# Binder Design Problems on Anaphase-Promoting Complex Subunit 10

The target is anaphase-promoting complex subunit 10 from Phaffomycetaceae, and the binder is a 69-residue minibinder.

Target sequence: MPESWQDLQDNSNDIDNSEIQDEDEEVNEYKDPVEEYTEGSRQIEALGLMDIGPMGSWSVSSFKQGCGVKELREDTPLSFWQSDGPQPHHLDIHFSKRVIVSRVSIFTDYSLDESYTPSKILVLSGTGFHDLVEVMTLELDRPSGWNHAVFTEIQGNKEGLKTFLIRILVVSNHQHGKDTHLRSVKVYSPQTTHTFDTSVLGPFTSRVLLSESTIR

Starting binder sequence: MSLEELMRRLGLSERDQQLLRQLRRFIRRYGRHMAKYVVKYIRKRFKNRLPKEQIRELIRYFREFARRQ

Backbone model:
């Protein structure tokens, strides 16, 4: 019984700056997350896509106070959602109407998050929790920036994924980490008047929606 | 010392000054518990771009700023 429990408690997650100054010989190919976030989102929007995440209702499986949905939804890579519960962790984005999703983009940064960085993410789609099915798997190896699940190329359908509910399921993290960080999630749809899947509503509903937006 | 005085004394570019102002606003908005993440970001962002002593001055400023939040 030589070691005490107090020694284990002393690793309280303070910024560890005691002995790490000797790794200055790291690679100089640093990618600034603020620059990567801004440039990456600008490039996607230049393709004629719009983030429709604000139109959805967001919930997470668990979160540490001060690091929840509110922080995840901020337009910055500096804030994040941090889970606080058992694996796997998930984010749900639920839309009141069926939407067309061209791509889901997830911002992570291994250099800042280390063991909180996801290594495997599943993207699921459905009408509700009872019919969720996996539509994409992302395998991440020390990611730095935006990671994209692109639906306009894989499904053979240029319109994309038609869905009411998107689940981002974090299955595992780097370094065997238990809790996760996501720094941003954007759900992209075409910027046209056809953000919603009008094929479900029928021709008359489509004409009425277009008439209300354009005739007056 | 204000952040503006520190940035001027260090001769930082306008881009770096805007970034540091953003980090100050971030701590003010989200609270002191974010200081450790901001400090980690600053170390990585300025590694090999500023002398280590200047990086320490920036870190000291942000730690003290966060303590007052």
């Amino acid at each position: 019984m030589p070691e005490s429990w107090q020694d284990l408690q002393d690793n309280s997650n303070d910024i560890d700056n005691s002995e790490i100054q000797d790794e200055d010989e790291e690679v100089n190919e640093y990618k600034d997350p603020v620059e990567e976030y801004t440039e990456g989102s600008r490039q996607i929007e230049a393709l004629g896509l719009m983030d429709i995440g604000p139109m959805g209702s967001w919930s997470v499986s668990s979160f540490k106070q001060g690091c929840g949905v509110k922080e995840l939804r901020e337009d910055t890579p500096l804030s994040f959602w941090q889970s606080d519960g058992p694996q796997p962790h998930h984010l749900d984005i639920h839309f009141s109407k069926r939407v067309i999703v061209s791509r889901v983009s997830i911002f992570t940064d291994y250099s800042l998050d280390e063991s909180y960085t996801p290594s495997k993410i599943l993207v699921l789609s459905g009408t509700g929790f009872h019919d969720l099915v996996e539509v994409m798997t992302l395998e991440l190896d020390r990611p730095s920036g935006w990671n994209h699940a692109v639906f306009t190329e894989i499904q053979g359908n240029k319109e994309g994924l038609k869905t009411f509910l998107i689940r981002i399921l974090v299955v595992s993290n780097h370094q065997h980490g238990k809790d996760t960080h996501l720094r941003s999630v954007k759900v992209y749809s075409p910027q046209t008047t056809h953000t919603f899947d009008t094929s479900v509503l029928g021709p008359f509903t489509s004409r009425v929606l277009l008439s209300e937006s354009t005739i007056r | 010392m204000s952040l503006e005085e520190l940035m001027r004394r260090l001769g930082l570019s306008e881009r770096d000054q805007q970034l540091l102002r953003q980090l100050r606003r971030f701590i003010r908005r989200y609270g002191r518990h974010m200081a450790k993440y901001v400090v980690k970001y600053i170390r990585k962002r300025f590694k090999n771009r500023l002398p280590k002593e200047q990086i320490r001055e920036l870190i000291r400023y942000f730690r003290e700023f966060a303590r007052r939040q």

Structures and outcomes here are computed, not measured: a structure prediction model supplies the expected effects, and real binding may differ.

## Trial 1

Problem: The starting design is the first incumbent. On its helix 3, F26M on helix 2 is joined by V39P and Y41V. What happens to predicted binding?

Solution: F26M/V39P/Y41V ranks lower than the incumbent, which stays. In the incumbent, binder F26 rests on target L78 and S79, and binder Y41 hydrogen-bonds to target D32 while covering P33 and V34. V39 has no steady contact. The model finds no reliable placement for the variant, so its new contacts can't be read. One likely contributor is P39, since proline disrupts the middle of a helix, but the three changes aren't separated.

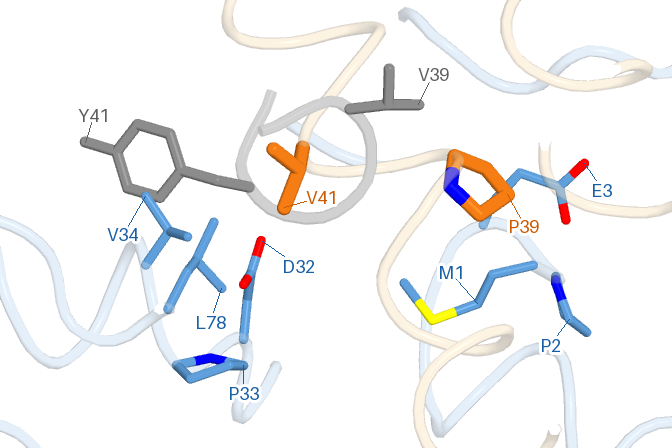
Y41V and V39P in close-up, with the old side chains gray, the new ones orange and target residues M1, P2, E3, D32, P33, V34 and L78 blue. Dashes in these pictures mark polar contacts in a single prediction; some don't hold up in repeat predictions, and the text doesn't count them.

## Trial 2

Problem: F26P on helix 2, R43L on helix 3 and N48G in the following loop are made together. Does the modelled interface hold?

Solution: With F26P/R43L/N48G the modelled interface deteriorates, and the incumbent is kept. F26 had covered target L78 and S79. The other two sites offered little to lose: R43 only grazed target I15, and N48 made slight contact with D24 and N28. No dependable pose emerges for the variant. Proline within helix 2 is a plausible cause, for the same reason as before, though the trial doesn't isolate it.

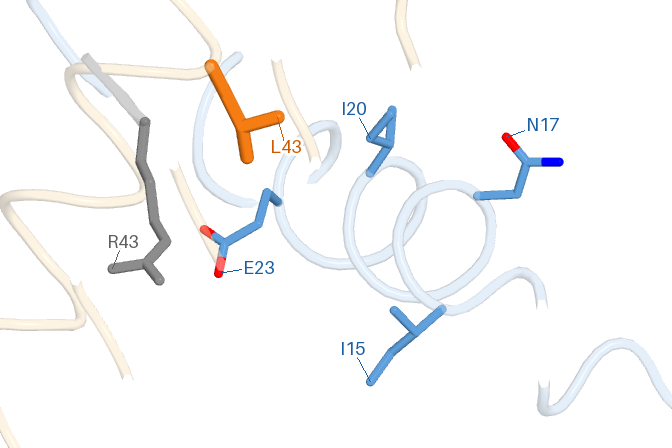
R43L in close-up, with target residues I15, N17, I20 and E23.

## Trial 3

Problem: Y41K puts a long, charged side chain on helix 3, and R63Y changes helix 4. Does the variant displace the incumbent?

Solution: It doesn't: Y41K/R63Y is predicted to bind more weakly. R63 has no steady target contact in the incumbent, whereas Y41 meets target D32, P33 and V34. Lysine could in principle attract the acidic D32, but it has no aromatic ring to lay against P33 and V34, which may be the larger loss. The variant's own placement is too uncertain to confirm this.

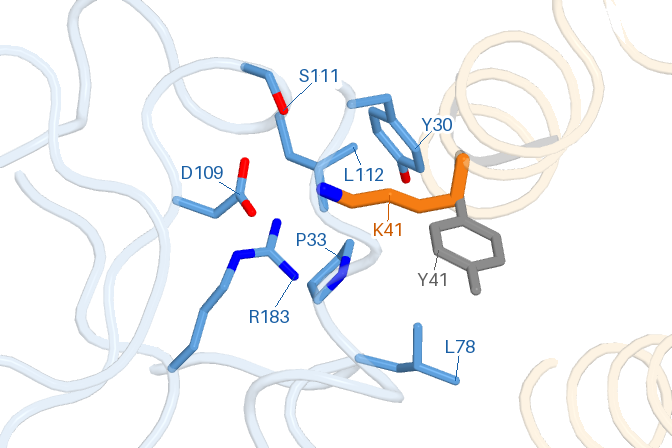
Y41K, the variant laid onto the earlier design's pose, with target residues Y30, P33, L78, D109, S111, L112 and R183.

## Trial 4

Problem: Two helix 3 positions change at once, Y37V and K44F. What becomes of computed binding?

Solution: Computed binding goes down for Y37V/K44F, so the incumbent remains. Binder Y37 had sat against target F80, and binder K44 against target Y30. The model doesn't settle on a pose for the pair. Valine is smaller than tyrosine and has no ring to offer F80, which may explain part of the drop; the share due to K44F is unknown.

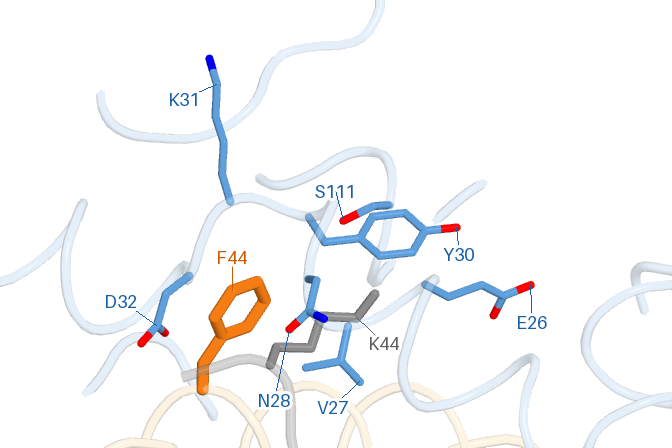
K44F in close-up, with target residues E26, V27, N28, Y30, K31, D32 and S111.

## Trial 5

Problem: F26E and Y30R swap aromatic residues for charged ones on helix 2, while Y37F removes a hydroxyl on helix 3. Which way does the ranking move?

Solution: Hardly at all. F26E/Y30R/Y37F ranks level with the incumbent, which is retained. The binder shifts in the model. R30 forms a salt bridge with target E74, a hydrogen bond to S79 and contact with E71, where Y30 had touched E71 and hydrogen-bonded to E74. F37 keeps F80 and adds H181. Against that, E26 gives up L78 and S79 and sits near E74, and R15 loses its contact with E35. Gains and losses may cancel: E26 and E74 are both negative and should repel.

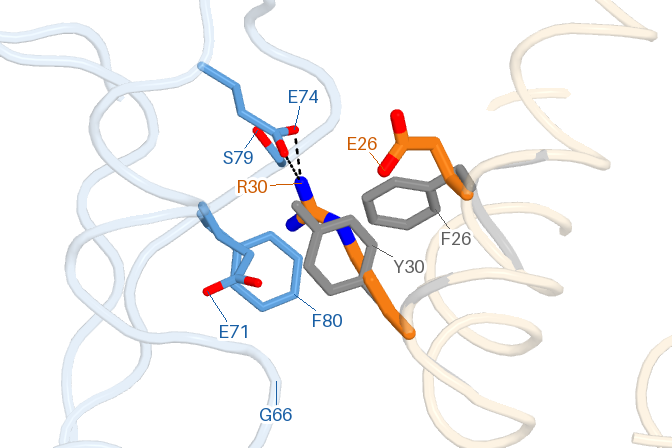
Y30R and F26E, the old binder laid onto the new pose, with target residues G66, E71, E74, S79 and F80.

## Trial 6

Problem: F26Y adds a hydroxyl on helix 2, and K36E reverses a charge on helix 3. Is the pair an improvement?

Solution: F26Y/K36E is predicted to diminish binding, and the incumbent stands. F26 covers target L78 and S79; K36 has no steady contact to lose. The new pose is unreliable, so the cause remains open. Perhaps E36 hurts by adding negative charge to a binder that faces many acidic target residues.

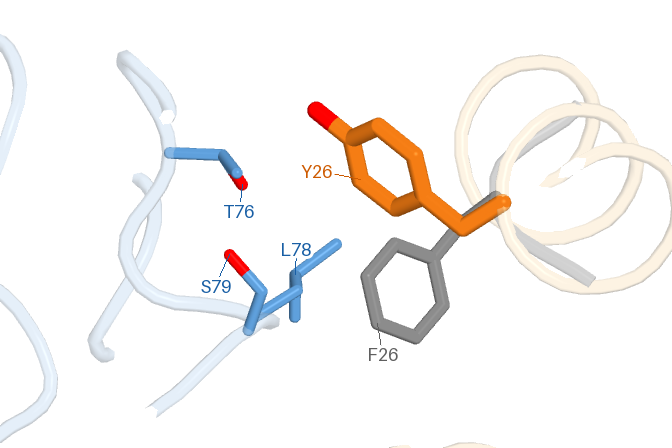
F26Y, the variant laid onto the earlier design's pose, with target residues T76, L78 and S79.

## Trial 7

Problem: Y37Q and K44I alter helix 3, and K52S shortens a side chain on helix 4. How does the variant compare?

Solution: Y37Q/K44I/K52S ranks lower, leaving the incumbent in place. In that design Y37 lies on target F80, K44 on target Y30, and K52 forms a salt bridge with D24. None of these can be traced in the variant, whose pose is unclear. Glutamine lacks the ring that tyrosine presents to F80, a probable but unisolated part of the loss.

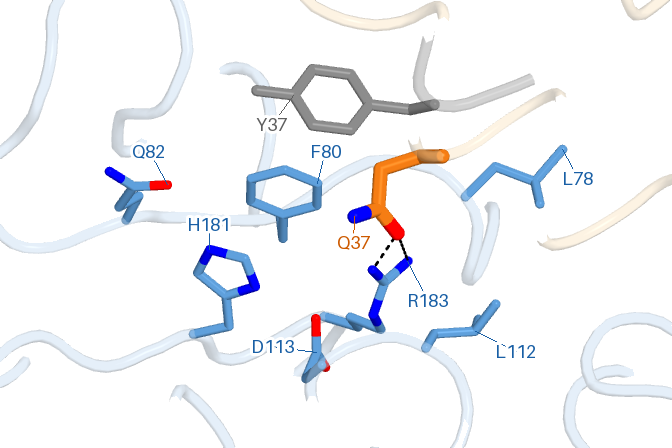
Y37Q in close-up, with target residues L78, F80, Q82, L112, D113, H181 and R183.

## Trial 8

Problem: Y37F and Y41F each remove a hydroxyl from helix 3, and N48R places a positive charge in the loop. What does the model make of the three together?

Solution: Y37F/Y41F/N48R is predicted to boost binding by a large margin and becomes the incumbent, with all three changes carried forward. After a shift in pose, F37 touches target D113, Y116 and H181 as well as F80. F41 gives up its hydrogen bond to D32 but now covers P33, V34, P77, L78 and L112. R48 rests on Y30. There are costs, including R15's salt bridge with E35. Losing a hydroxyl probably suits F41's greasy surroundings, though the credit belongs to the set.

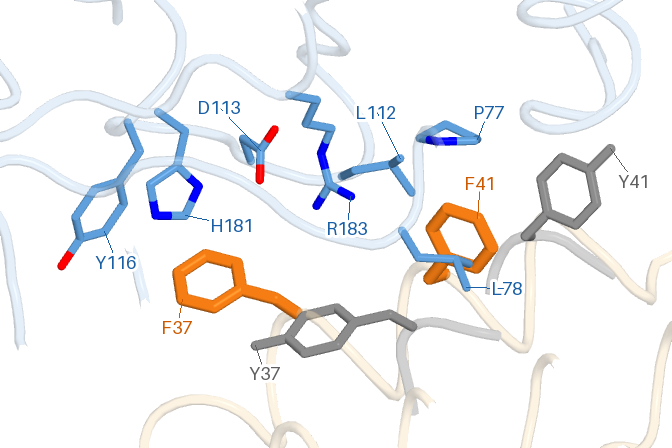
Y41F and Y37F in close-up, with target residues P77, L78, L112, D113, Y116, H181 and R183.

## Trial 9

Problem: F26L trims helix 2, while F41W and K47H change helix 3. Can a larger ring at 41 serve as well?

Solution: Not in this combination: F26L/F41W/K47H ranks far lower, and the incumbent holds. There, F26 meets target S79 and F80, F41 spans P33, V34, P77, L78 and L112, and K47 touches Y30. The variant has no trustworthy pose. Tryptophan may simply be too bulky for the space F41 fills, but F26L and K47H could also contribute.

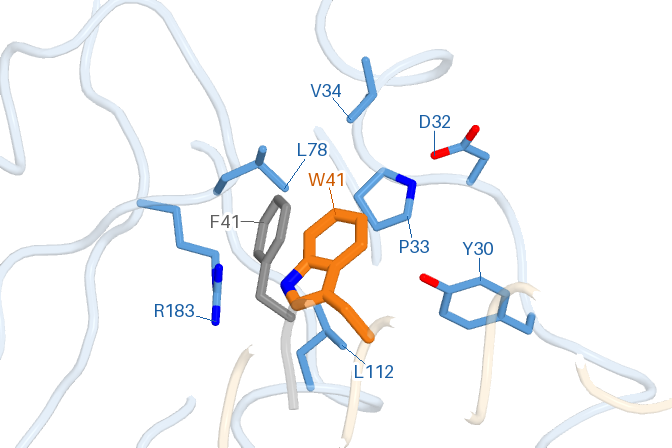
F41W in close-up, with target residues Y30, D32, P33, V34, L78, L112 and R183.

## Trial 10

Problem: M34Q on helix 3, R48I in the loop and K52R on helix 4 are combined. What is the effect?

Solution: The modelled interface deteriorates with M34Q/R48I/K52R, so nothing is carried forward. M34 had lain firmly against target C67 and F80; Q34 makes only slight contact with them. I48 still reaches Y30, as R48 did, and R52 gains no more than a graze of E23. The weakened contact at 34 is the clearest suspect, as glutamine is more polar than methionine.

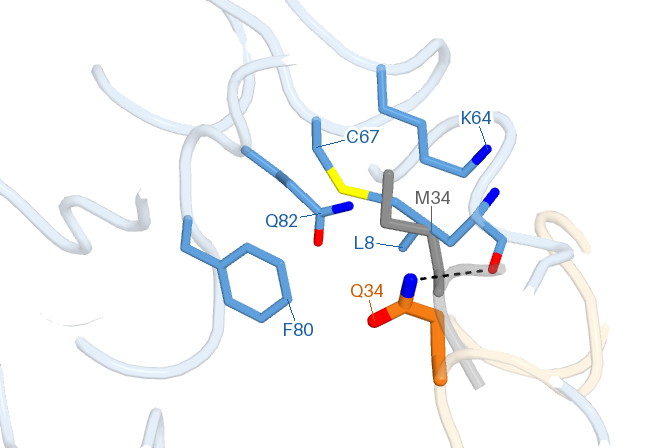
M34Q in close-up, with target residues L8, K64, C67, F80 and Q82.

## Trial 11

Problem: Q22I on helix 2 and H33W on helix 3 both increase hydrophobic character. Does that help?

Solution: Computed binding goes down sharply for Q22I/H33W, and the incumbent is kept. Q22 had been in contact with target L78, and H33 with K64. The variant's placement can't be trusted, so the contacts don't show which change is at fault, or whether only the pairing is.

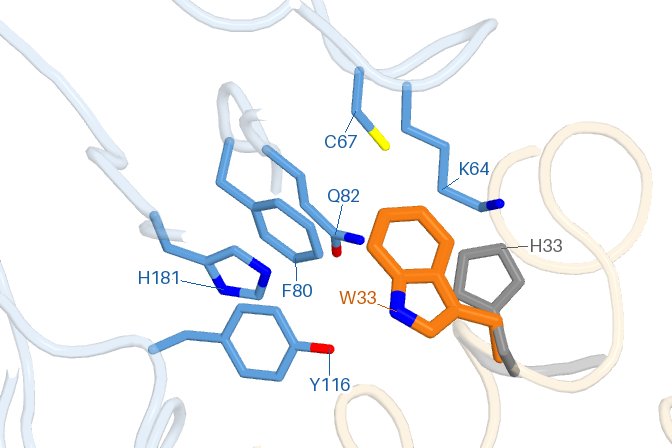
H33W, the variant laid onto the earlier design's pose, with target residues K64, C67, F80, Q82, Y116 and H181.

## Trial 12

Problem: H33W appears again, now beside R45Y, also on helix 3. Does the new partner matter?

Solution: H33W/R45Y is predicted to bind more tightly and is the new incumbent; both changes are carried forward. W33 keeps target K64 and adds C67, F80 and Q82. Y45 stays on D32 and V34 but loses R45's salt bridge with D32. The pose shifts, and two more salt bridges go: K36 with E114 and R49 with E35. The broad tryptophan surface plausibly outweighs these losses. H33W is evidently not harmful in every setting, though its separate effect is unmeasured.

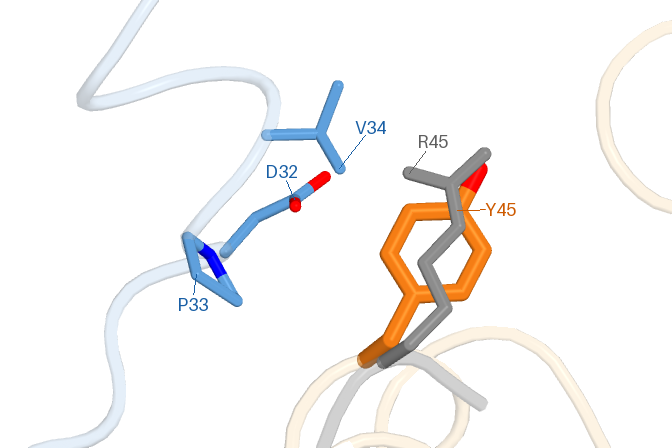
R45Y in close-up, with target residues D32, P33 and V34.

## Trial 13

Problem: F37H and K47R change helix 3, and R56E reverses a charge on helix 4. Where does the variant rank?

Solution: Far below the incumbent, which F37H/K47R/R56E doesn't replace. F37 had touched target F80, Y116 and H181; H37 retains only F80. R47 actually gains a salt bridge with E26 and keeps Y30, but E56 loses the one R56 made with E19. Elsewhere, F41 leaves P77 and K44 loses its hydrogen bond to S144. Histidine is more polar than phenylalanine, which may explain its poorer fit at 37.

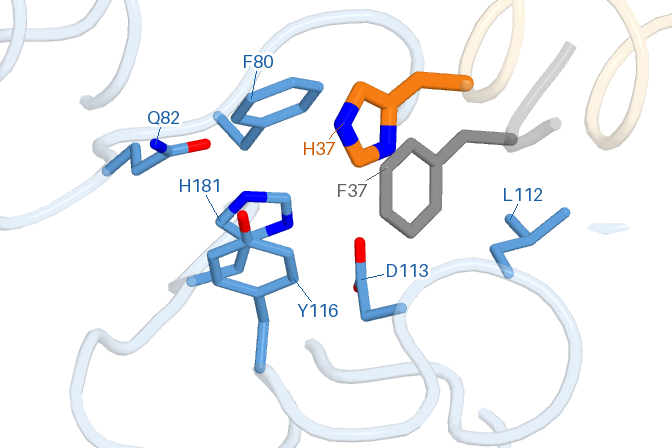
F37H in close-up, with target residues F80, Q82, L112, D113, Y116 and H181.

## Trial 14

Problem: F37H and K47R return, this time with K44Y, all on helix 3. Is a tyrosine at 44 enough to change the picture?

Solution: F37H/K44Y/K47R is again predicted to bind much more weakly, and the incumbent stays. H37 keeps target F80 and Y116 but loses H181. Y44 touches Y30, P33, S111 and L112 and hydrogen-bonds to the backbone of K31, yet K44's salt bridge with D109 disappears. F41 also loses V34 and P77. Tyrosine has no positive charge to pair with D109, a likely cost alongside the change at 37.

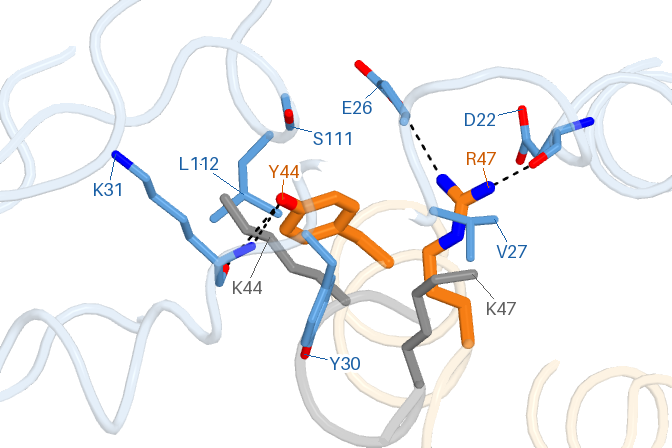
K44Y and K47R in close-up, with target residues D22, E26, V27, Y30, K31, S111 and L112.

## Trial 15

Problem: R15W on helix 2, F37Y on helix 3 and K52R on helix 4 are tested together. What does restoring the hydroxyl at 37 accompany?

Solution: A large predicted loss of binding. R15W/F37Y/K52R is not carried forward. Y37 stays on target F80 and H181 but drops Y116. W15 only brushes V34, R52 finds no steady partner, and K44 loses its hydrogen bond to S144. The added polarity at 37 may matter, but these modest contact changes don't fully account for so large a fall.

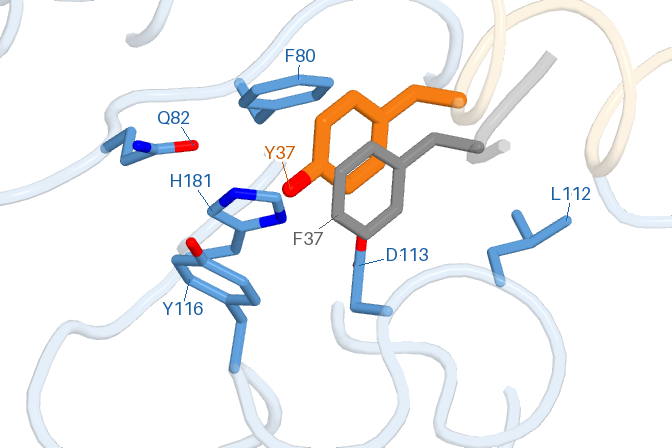
F37Y in close-up, with target residues F80, Q82, L112, D113, Y116 and H181.

## Trial 16

Problem: F41L keeps helix 3 hydrophobic but removes a ring, while K52E and I59E bring negative charge to helix 4. Does the interface survive?

Solution: F41L/K52E/I59E ranks far lower, so the incumbent continues. F41 covers target P33, V34, P77, L78 and L112; neither K52 nor I59 has a steady target contact. The variant yields no dependable pose. Leucine is smaller than phenylalanine and may leave part of that surface uncovered, though the two glutamates can't be cleared.

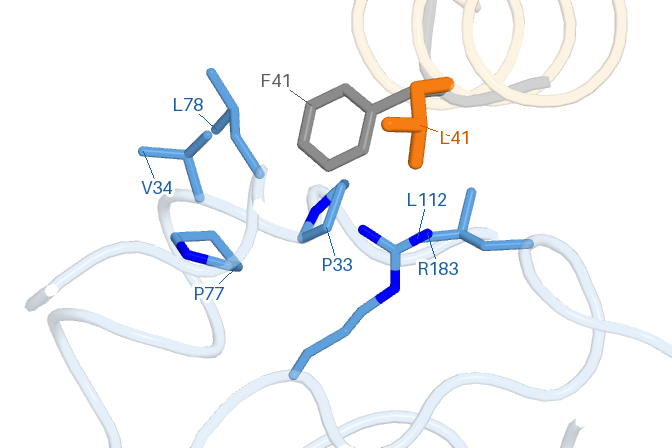
F41L, the variant laid onto the earlier design's pose, with target residues P33, V34, P77, L78, L112 and R183.

## Trial 17

Problem: L19S makes helix 2 more polar, F41W enlarges a ring on helix 3, and R63V removes a charge from helix 4. What follows?

Solution: The modelled interface deteriorates badly with L19S/F41W/R63V, and the incumbent is unchanged. L19 had covered target L78, F41 its wide hydrophobic patch, and R63 had touched I15 and hydrogen-bonded to its backbone. No firm pose replaces them. Serine is small and polar, a poor substitute beside L78, but W41 again accompanies a large loss and either could be responsible.

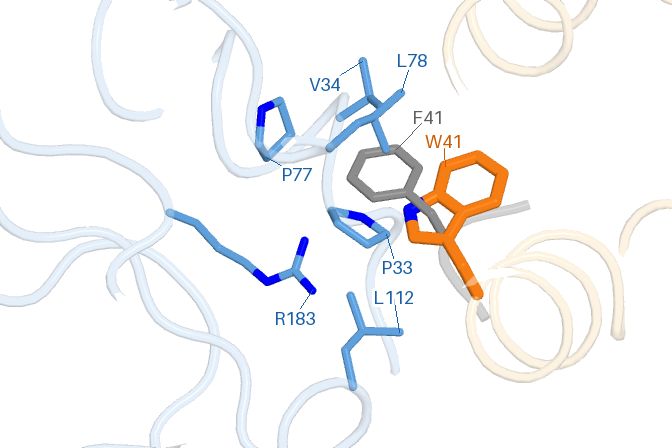
F41W in close-up, with target residues P33, V34, P77, L78, L112 and R183.

## Trial 18

Problem: F26N and Y30A reduce the aromatic surface of helix 2, and K47R alters helix 3. Can the binder afford it?

Solution: By the model's reckoning, yes: F26N/Y30A/K47R ranks higher, and all three changes are carried forward. N26 replaces contact with target L78 and S79 by a hydrogen bond to the backbone of L78. A30 only skims Q65, G66 and C67. R47 keeps Y30 and adds a salt bridge with E26. As the pose shifts, R29 gains salt bridges with E71 and E74, while K44 loses its hydrogen bond to S144. The added pairing of opposite charges probably helps, but no single change can claim the gain.

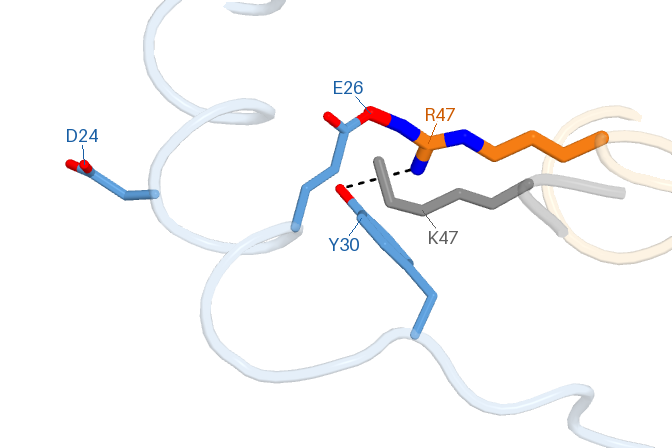
K47R in close-up, with target residues D24, E26 and Y30.

## The best design

The last incumbent is the overall best, ranking far above the start. It carries F26N, Y30A, H33W, Y37F, Y41F, R45Y, K47R and N48R.

Final binder sequence: MSLEELMRRLGLSERDQQLLRQLRRNIRRAGRWMAKFVVKFIRKYFRRRLPKEQIRELIRYFREFARRQ

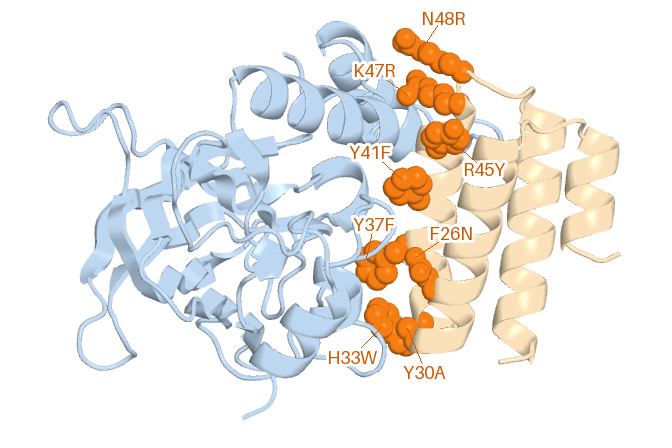
The whole final complex, with the target pale blue, the binder pale orange and the side chains that differ from the start shown as orange spheres.

## What this target wants from a binder

The predictions favor a helix 3 with a hydrophobic, largely aromatic face. Position 41 is the most demanding: phenylalanine covers target P33, V34, P77, L78 and L112, while every variant with valine, lysine, leucine or tryptophan there ranks lower. Position 37 also favors phenylalanine, against F80, Y116 and H181; valine, glutamine and histidine all accompany losses, as does a return to tyrosine. Tryptophan at 33 can broaden the contact around F80, but its result depends on what else changes. Methionine at 34 and leucine at 19 look worth keeping.

Around this face, the target's acidic residues favor positive side chains: K40 near E114, K44 near D109, R47 near E26, R49 near D32 and R29 near E71 and E74. Replacing K44 with phenylalanine, isoleucine or tyrosine never helps in these combinations. R47 appears in both losing and winning sets, so it is no guarantee.

Position 26 is less clear. Asparagine belongs to the best design and glutamate to a neutral one, while methionine, proline, tyrosine and leucine sit in losing sets. The predictions advise against proline within the helices, polar replacements at 34 and 37, and negative charge facing the acidic surface. Since nearly every lesson comes from combined changes, each is best treated as a lead to test singly.